Designing a minibinder against a cystatin-A-like protein from Mytilus

Starting design: SISEAELERNVDRLVAAARREREEMRRRRREQGLDLGPFGNLDLDDPELREGLREHYRELVEEEERRQQQ

Target, the Mytilus cystatin-A-like protein: MADIIIGGYEDEQRSDVEVQALVDNNPEMRTDVQRARHGIDPGHMTSLTYRRQIVAGTNFIVKVFTENNEYLLLFIFQSLPYTKEQPKLTSLRVTSAIETF

In silico complex, binder last:
């Protein structure tokens, strides 16, 4: 049997190209982060680590490093493919290089 | 491979998990005024969602099986 965690967050793990794409391929992601940061444009956001929560779709917590030399945790919901929705920033908070989450 | 009964049980678990998480997020967001977006708008009783969840769970099982064979 496969060991799939449903409803809980998986352990923090190093990012990959698919997680980076959640941040890069949605043109609204950077704008939404800027709005939540009260106008501070993050620039390019490099994903470092993430946690994943399997629900009816997928919630992600992604630690990113910004062009402002800040670390952020982005909370992102990825809808199921049939919905044709883009991944959506639901929340963010400022973090540090060393904080585990 | 997954039996139909196992698939349906795990789709039920995905729905329940989404319902619990959405309620928790709504509680926190009432305090902070944030928007849940598409997650808040899911119709958890929609048969189309349920079919999407079957495909989602099958993909998760295949992904995990590939990881265990590395």
């Amino acid at each position: 049997m496969a060991d799939i965690i449903i409803g809980g967050y998986e352990d923090e793990q190093r990012s990959d190209v698919e997680v980076q794409a959640l941040v890069d391929n949605n043109p609204e992601m950077r704008t939404d982060v800027q709005r939540a940061r009260h106008g501070i444009d993050p620039g390019h956001m490099t994903s470092l680590t993430y946690r994943r929560q399997i629900v009816a779709g997928t919630n992600f917590i992604v630690k990113v490093f910004t062009e402002n030399n800040e670390y952020l945790l982005l909370f992102i919901f990825q809808s199921l493919p049939y919905t044709k929705e883009q991944p959506k920033l639901t929340s963010l908070r400022v973090t540090s290089a060393i904080e585990t989450f | 491979s997954i039996s139909e009964a196992e698939l349906e049980r795990n789709v039920d678990r995905l729905v329940a998990a989404a319902r619990r998480e959405r309620e928790e997020m709504r509680r926190r967001r009432r305090e902070q005024g944030l928007d849940l977006g598409p997650f808040g708008n899911l119709d958890l009783d929609d048969p189309e969602l349920r079919e999407g969840l079957r495909e989602h769970y099958r993909e998760l099982v295949e992904e995990e099986e590939r990881r265990q064979q590395q």

The starting design was a 70-residue minibinder with two helices joined by a loop. Its first helix laid L14 and A18 against a hydrophobic patch made of target I6, I54, V55 and A56, while binder E21 hydrogen-bonded to target Q53. The loop set P38 and F39 on target F77, and the second helix ran from target Y82 and L80 to target I4 and A2. All structures and outcomes here were computed, and none was tested by experiment.

Each mutant was made from the best design so far, the incumbent, and its changes were carried forward only if it took that place.

1. The predicted affinity of the L14I, A17Y, M25S mutant fell sharply. In the first helix, I14 traded target I54 for A56, and S25 gave up a faint contact with target T90. The bulky Y17 hydrogen-bonded to target Q53, while binder E21 lost that partner and binder A18 left target A56. The tyrosine may have crowded a close-fitting helix face, though its effect was not isolated.

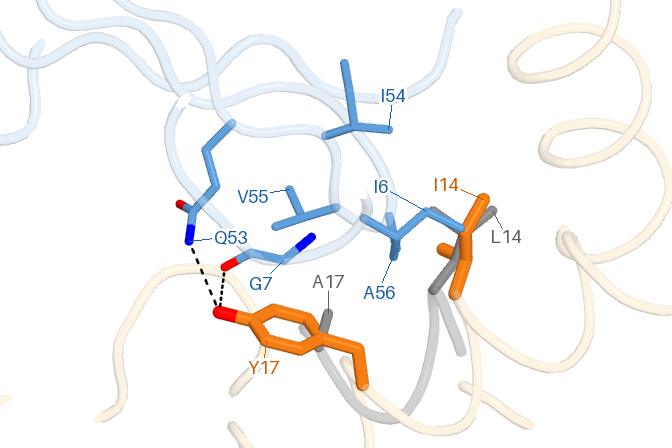
L14I and A17Y near target I6, Q53, V55 and A56, with old side chains in gray, new ones in orange and target residues in blue. Throughout, dashed lines are the polar contacts of just the one model drawn; the description keeps to bonds found in a majority of the models.

2. Against the incumbent, R13F likely lost on predicted binding. Both side chains at this first-helix position rested on target I6, so the ring found no new partner. Farther away, the salt bridge from binder E63 to target R52 disappeared, which may have contributed.

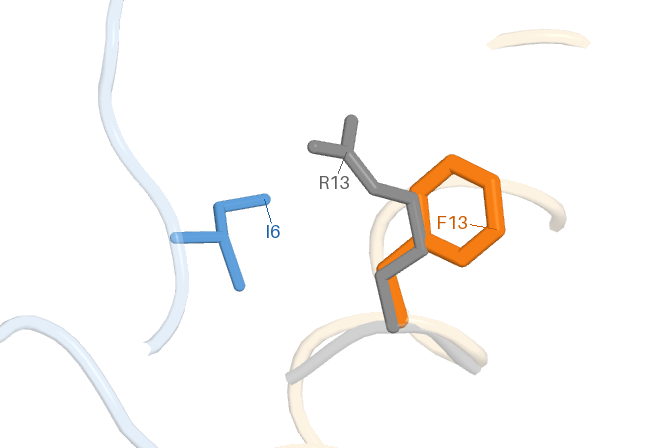
R13F beside target I6.

3. A18V underperformed the incumbent in the predictions. Valine reached from the first helix to target V55 as well as A56, but binder F39 lost its hold on V55. New hydrogen bonds elsewhere did not compensate, suggesting that this spot suited a small side chain.

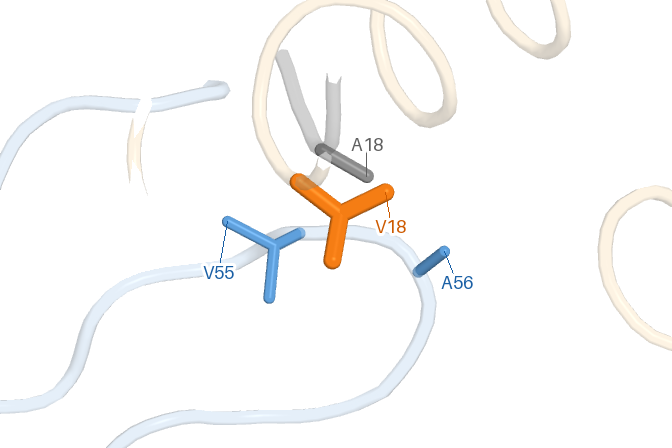
A18V beside target V55 and A56.

4. L42M improved predicted binding, and this mutant became the incumbent. The loop leucine had only grazed target A56 and F77, whereas methionine settled against both, probably because its longer, flexible chain fitted that hydrophobic surface. Binder H56 also gained a hydrogen bond to the backbone of target G57, although binder L14 left target I54.

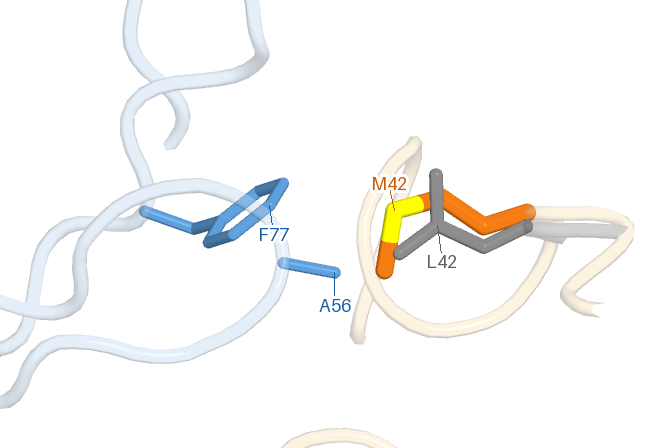
L42M beside target A56 and F77.

5. With R9V, P38N and Y57I, modelled affinity decreased greatly. The loop proline had lain against target F77, E85 and K88; asparagine hydrogen-bonded to target S79 and E85 but kept only the E85 packing. In the second helix, I57 lost the tyrosine's contact with target I4. Binder position 9 made no lasting contact either way, so lost packing was the likelier cause.

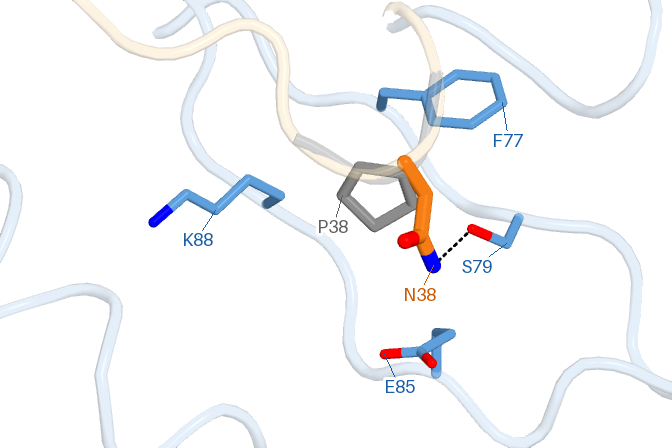
P38N among target F77, S79, E85 and K88.

6. L14K with F39D was predicted to lose heavily to the incumbent. Binder L14 had covered target I6 and V55, and binder F39 target V55 and F77. The mutant could not be placed reliably on the target, so its contacts were unknown. Burying charges against these nonpolar surfaces would plausibly have been costly.

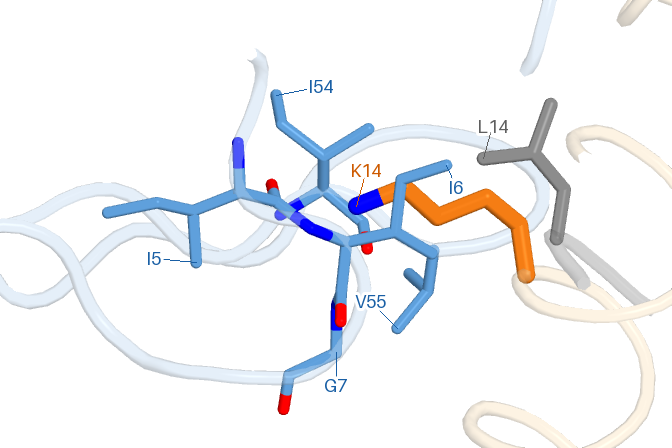
L14K, overlaid on the incumbent's pose, near target I6, I54 and V55.

7. The pair F39Y and L44I ranked far below the incumbent in predicted binding. In the loop, Y39 kept target F77 but lost V55, and I44 lost a light touch on target A56. Binder A18, E21 and M42 each shed packing too. The added hydroxyl may have suited this greasy site poorly, but either change could have been responsible.

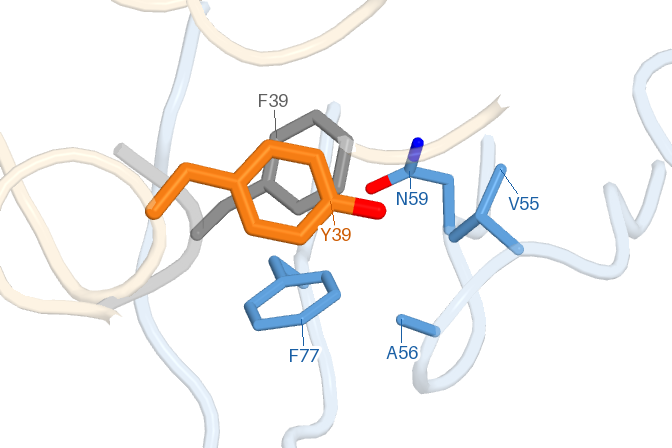
F39Y among target V55, A56, N59 and F77.

8. Together, V15E, D35P and H56W greatly reduced modelled binding. The second-helix tryptophan kept target L80 and spread over I54, V55, G57 and P81. Binder position 15 stayed out of contact, while loop position 35 drifted from target K88, L89 and T90 toward target D32 and R35. Binder A18 and P38 lost packing. Proline may have distorted the loop, outweighing the tryptophan's broader contact.

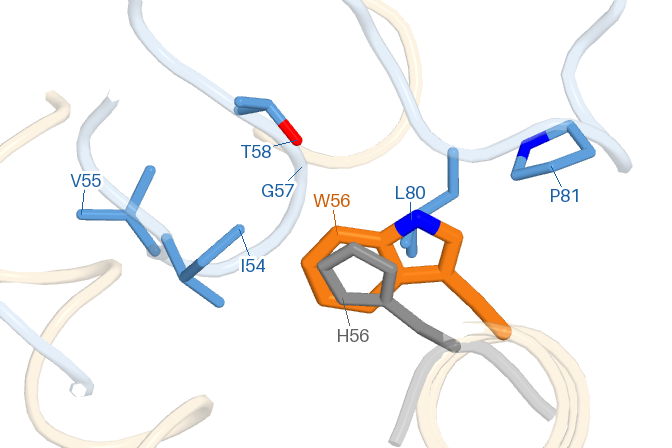
H56W among target I54, V55, G57, L80 and P81.

9. The expected affinity of the A18F, H56F, E63R mutant decreased. F18 added contacts with target V55 and F77, and F56 exchanged the histidine's hydrogen bond for packing on target I54 and G57. In the second helix, R63 put a positive charge beside target R52, where there had been a salt bridge. Repulsion there, or crowding at binder position 18, could have offset the added packing.

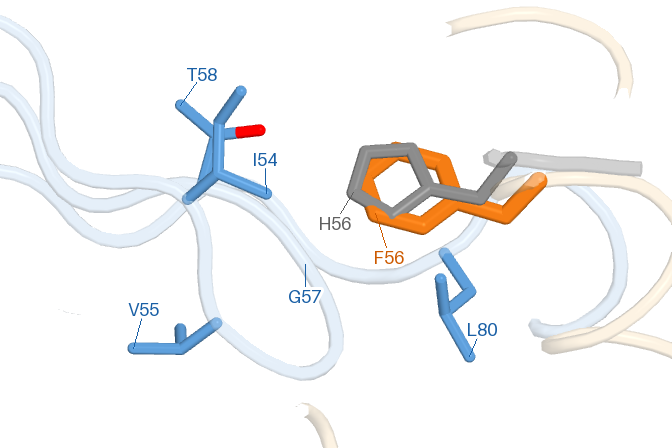
H56F among target I54, G57 and L80.

10. Against the incumbent, M42H with E63P lost by a wide margin in computed binding. Histidine abandoned the methionine's site on target A56 and F77 and merely brushed T83 and E85. Proline removed the salt bridge to target R52 and may also have disturbed the second helix, since it cannot donate a backbone hydrogen bond.

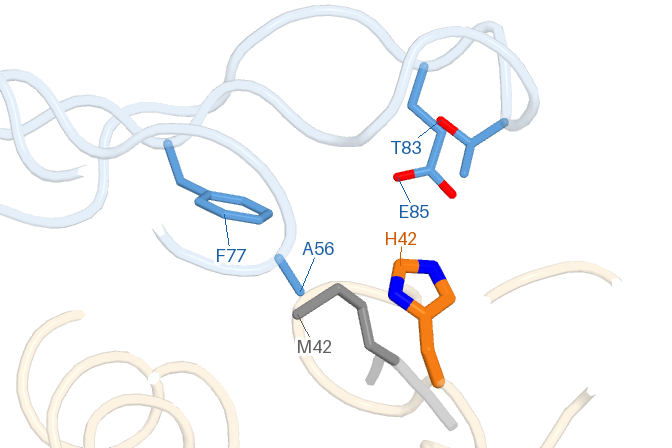
M42H with target A56, F77, T83 and E85.

11. The set A17V, L36M and L60P fell far short of the incumbent in the predictions. V17 rested on target G7, and loop position 36 remained marginal. P60 lost the leucine's contact with target I54, and its helix neighbours H56 and E63 lost their polar links to the target. This pattern was consistent with proline disrupting the second helix.

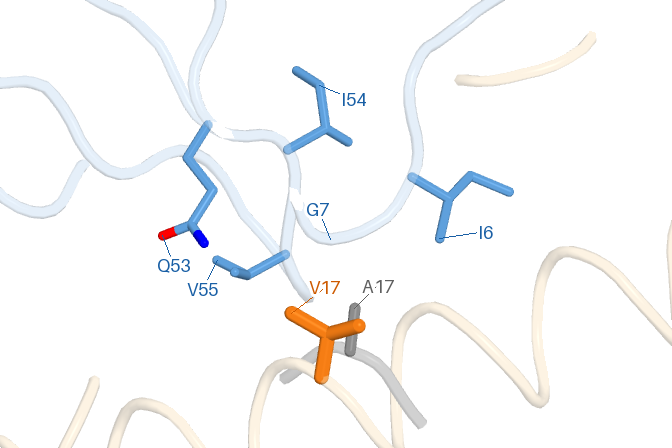
A17V near target I6, G7, I54 and V55.

12. G33H with L49I reduced predicted binding. Loop position 33 had no stable contact before or after. In the second helix, L49 had lain against target Y82 and hydrogen-bonded to it through its own backbone, whereas isoleucine only skimmed target L80 and Y82. Branching nearer the backbone may have spoiled that fit.

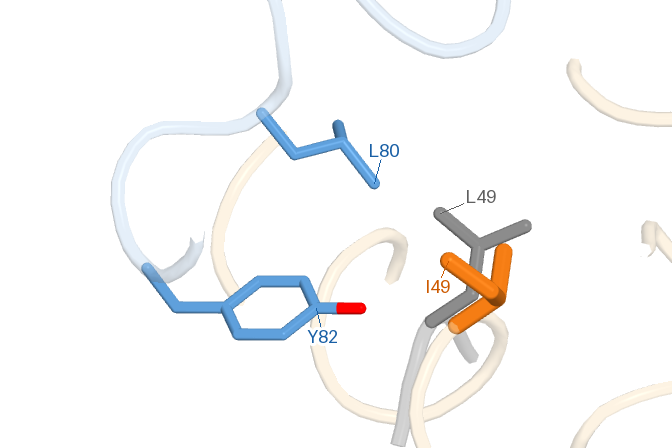
L49I beside target L80 and Y82.

13. The predicted affinity of the N10S, R29N, H56W mutant increased, making it the incumbent. S10, like the asparagine before it, hardly met target I6. N29, late in the first helix, hydrogen-bonded to target S91 and the T90 backbone, where arginine had held nothing. W56 replaced a hydrogen bond with packing on target I54 and G57, and kept L80. H56W had also appeared in mutant 8, so the accompanying changes evidently mattered.

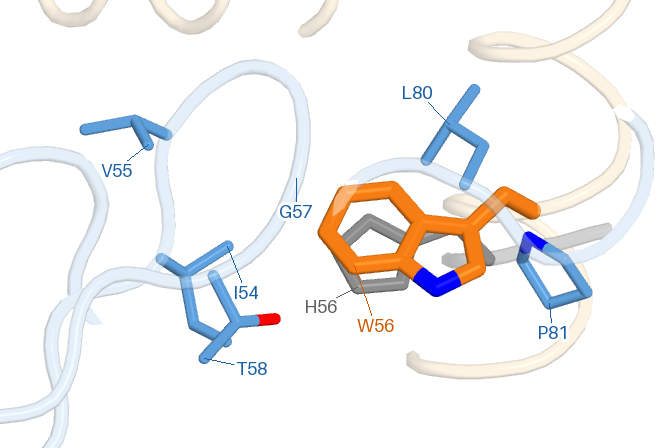
H56W beside target I54, G57 and L80.

14. M25F, F39H and L49D together were predicted to lose badly on binding. In the first helix, F25 kept target T90 but lost F75 and S91. Binder F39, by then lying on target K88 and T90, became a histidine that touched F77 and T90 and hydrogen-bonded to target N59. D49 turned a glancing contact with target Y82 into a hydrogen bond, while binder N29 lost its bonds. The new polar contacts perhaps failed to repay the cost of shedding water.

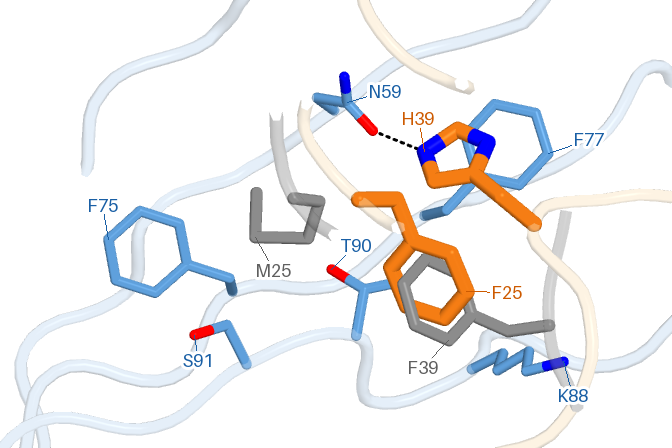
F39H and M25F among target N59, F75, F77, K88, T90 and S91.

15. L14Y with E48L greatly underperformed the incumbent in modelled binding. Binder L14 had nestled among target I6, I54 and V55, and E48, in the second helix, had leaned on target Y82. No dependable pose emerged, so contacts could not explain the result, though tyrosine may have been too large for the leucine's site.

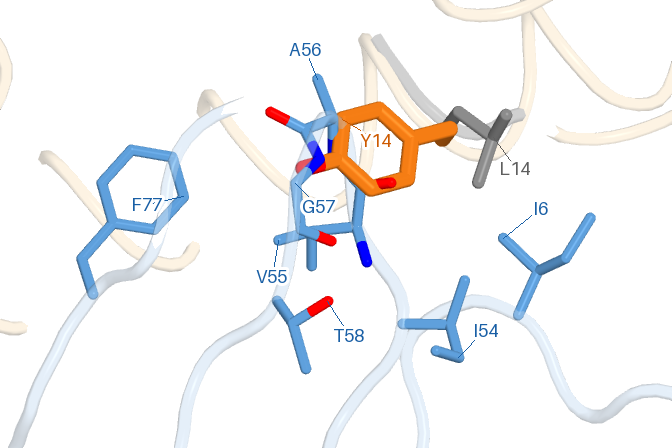
L14Y, overlaid on the incumbent's pose, near target I6, I54, V55 and A56.

16. N41R with E64Q improved predicted binding, and both changes were kept. Loop residue N41 had lacked a steady partner, but the long, positive arginine formed a salt bridge with target E85. In the second helix, Q64 retained target A2 and lost I4. Binder L34, D35 and P38 gained contacts, although binder N29 lost its bond to target S91. A better-anchored loop was a plausible explanation, but neither change was tried alone.

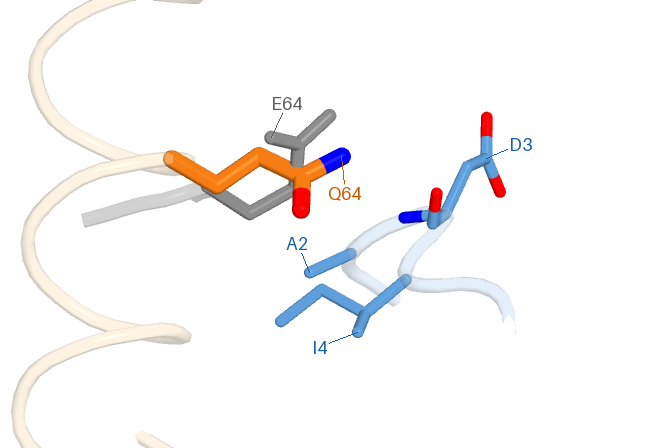
E64Q beside target A2, D3 and I4.

The best design overall was mutant 16, which carried N10S, R29N, N41R, L42M, H56W and E64Q. It was predicted to bind far better than the start, with a confidently modelled interface.

Final design: SISEAELERSVDRLVAAARREREEMRRRNREQGLDLGPFGRMDLDDPELREGLREWYRELVEEQERRQQQ

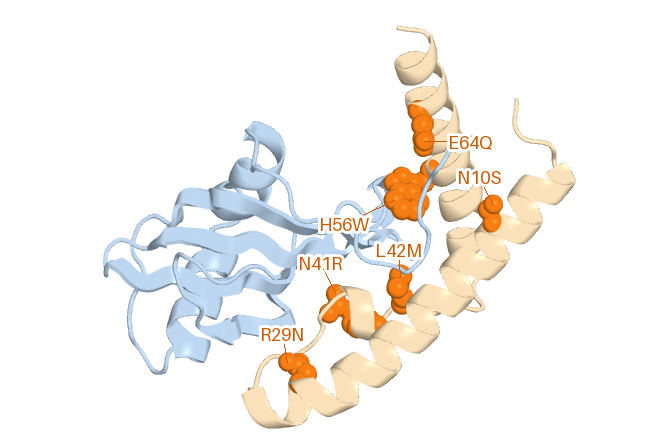
The final complex, with the target in pale blue, the binder in pale orange and the side chains that differ from the start as orange spheres.

The predictions favored a binder that covered target I6, I54, V55, A56, F77 and L80 with well-fitted hydrophobic side chains. On the binder, this meant leucine at 14 and a small alanine at 18; proline at 38, phenylalanine at 39 and a flexible methionine at 42 in the loop; and L53, W56, Y57 and L60 along the second helix. Polar contacts bordered this core, pairing binder E21 with target Q53, binder Q32 with target S91 and L92, binder D35 with target K88, and binder R41 with target E85. Of the retained changes, only L42M was shown to help on its own.

The predictions disfavored enlarging binder A18 or placing phenylalanine at 13. Judging from combined changes, they also disfavored charged or more polar residues at binder positions 14, 39 and 42, proline within the second helix, and positive charge beside target R52. New contacts often failed to help when they came at the expense of existing packing.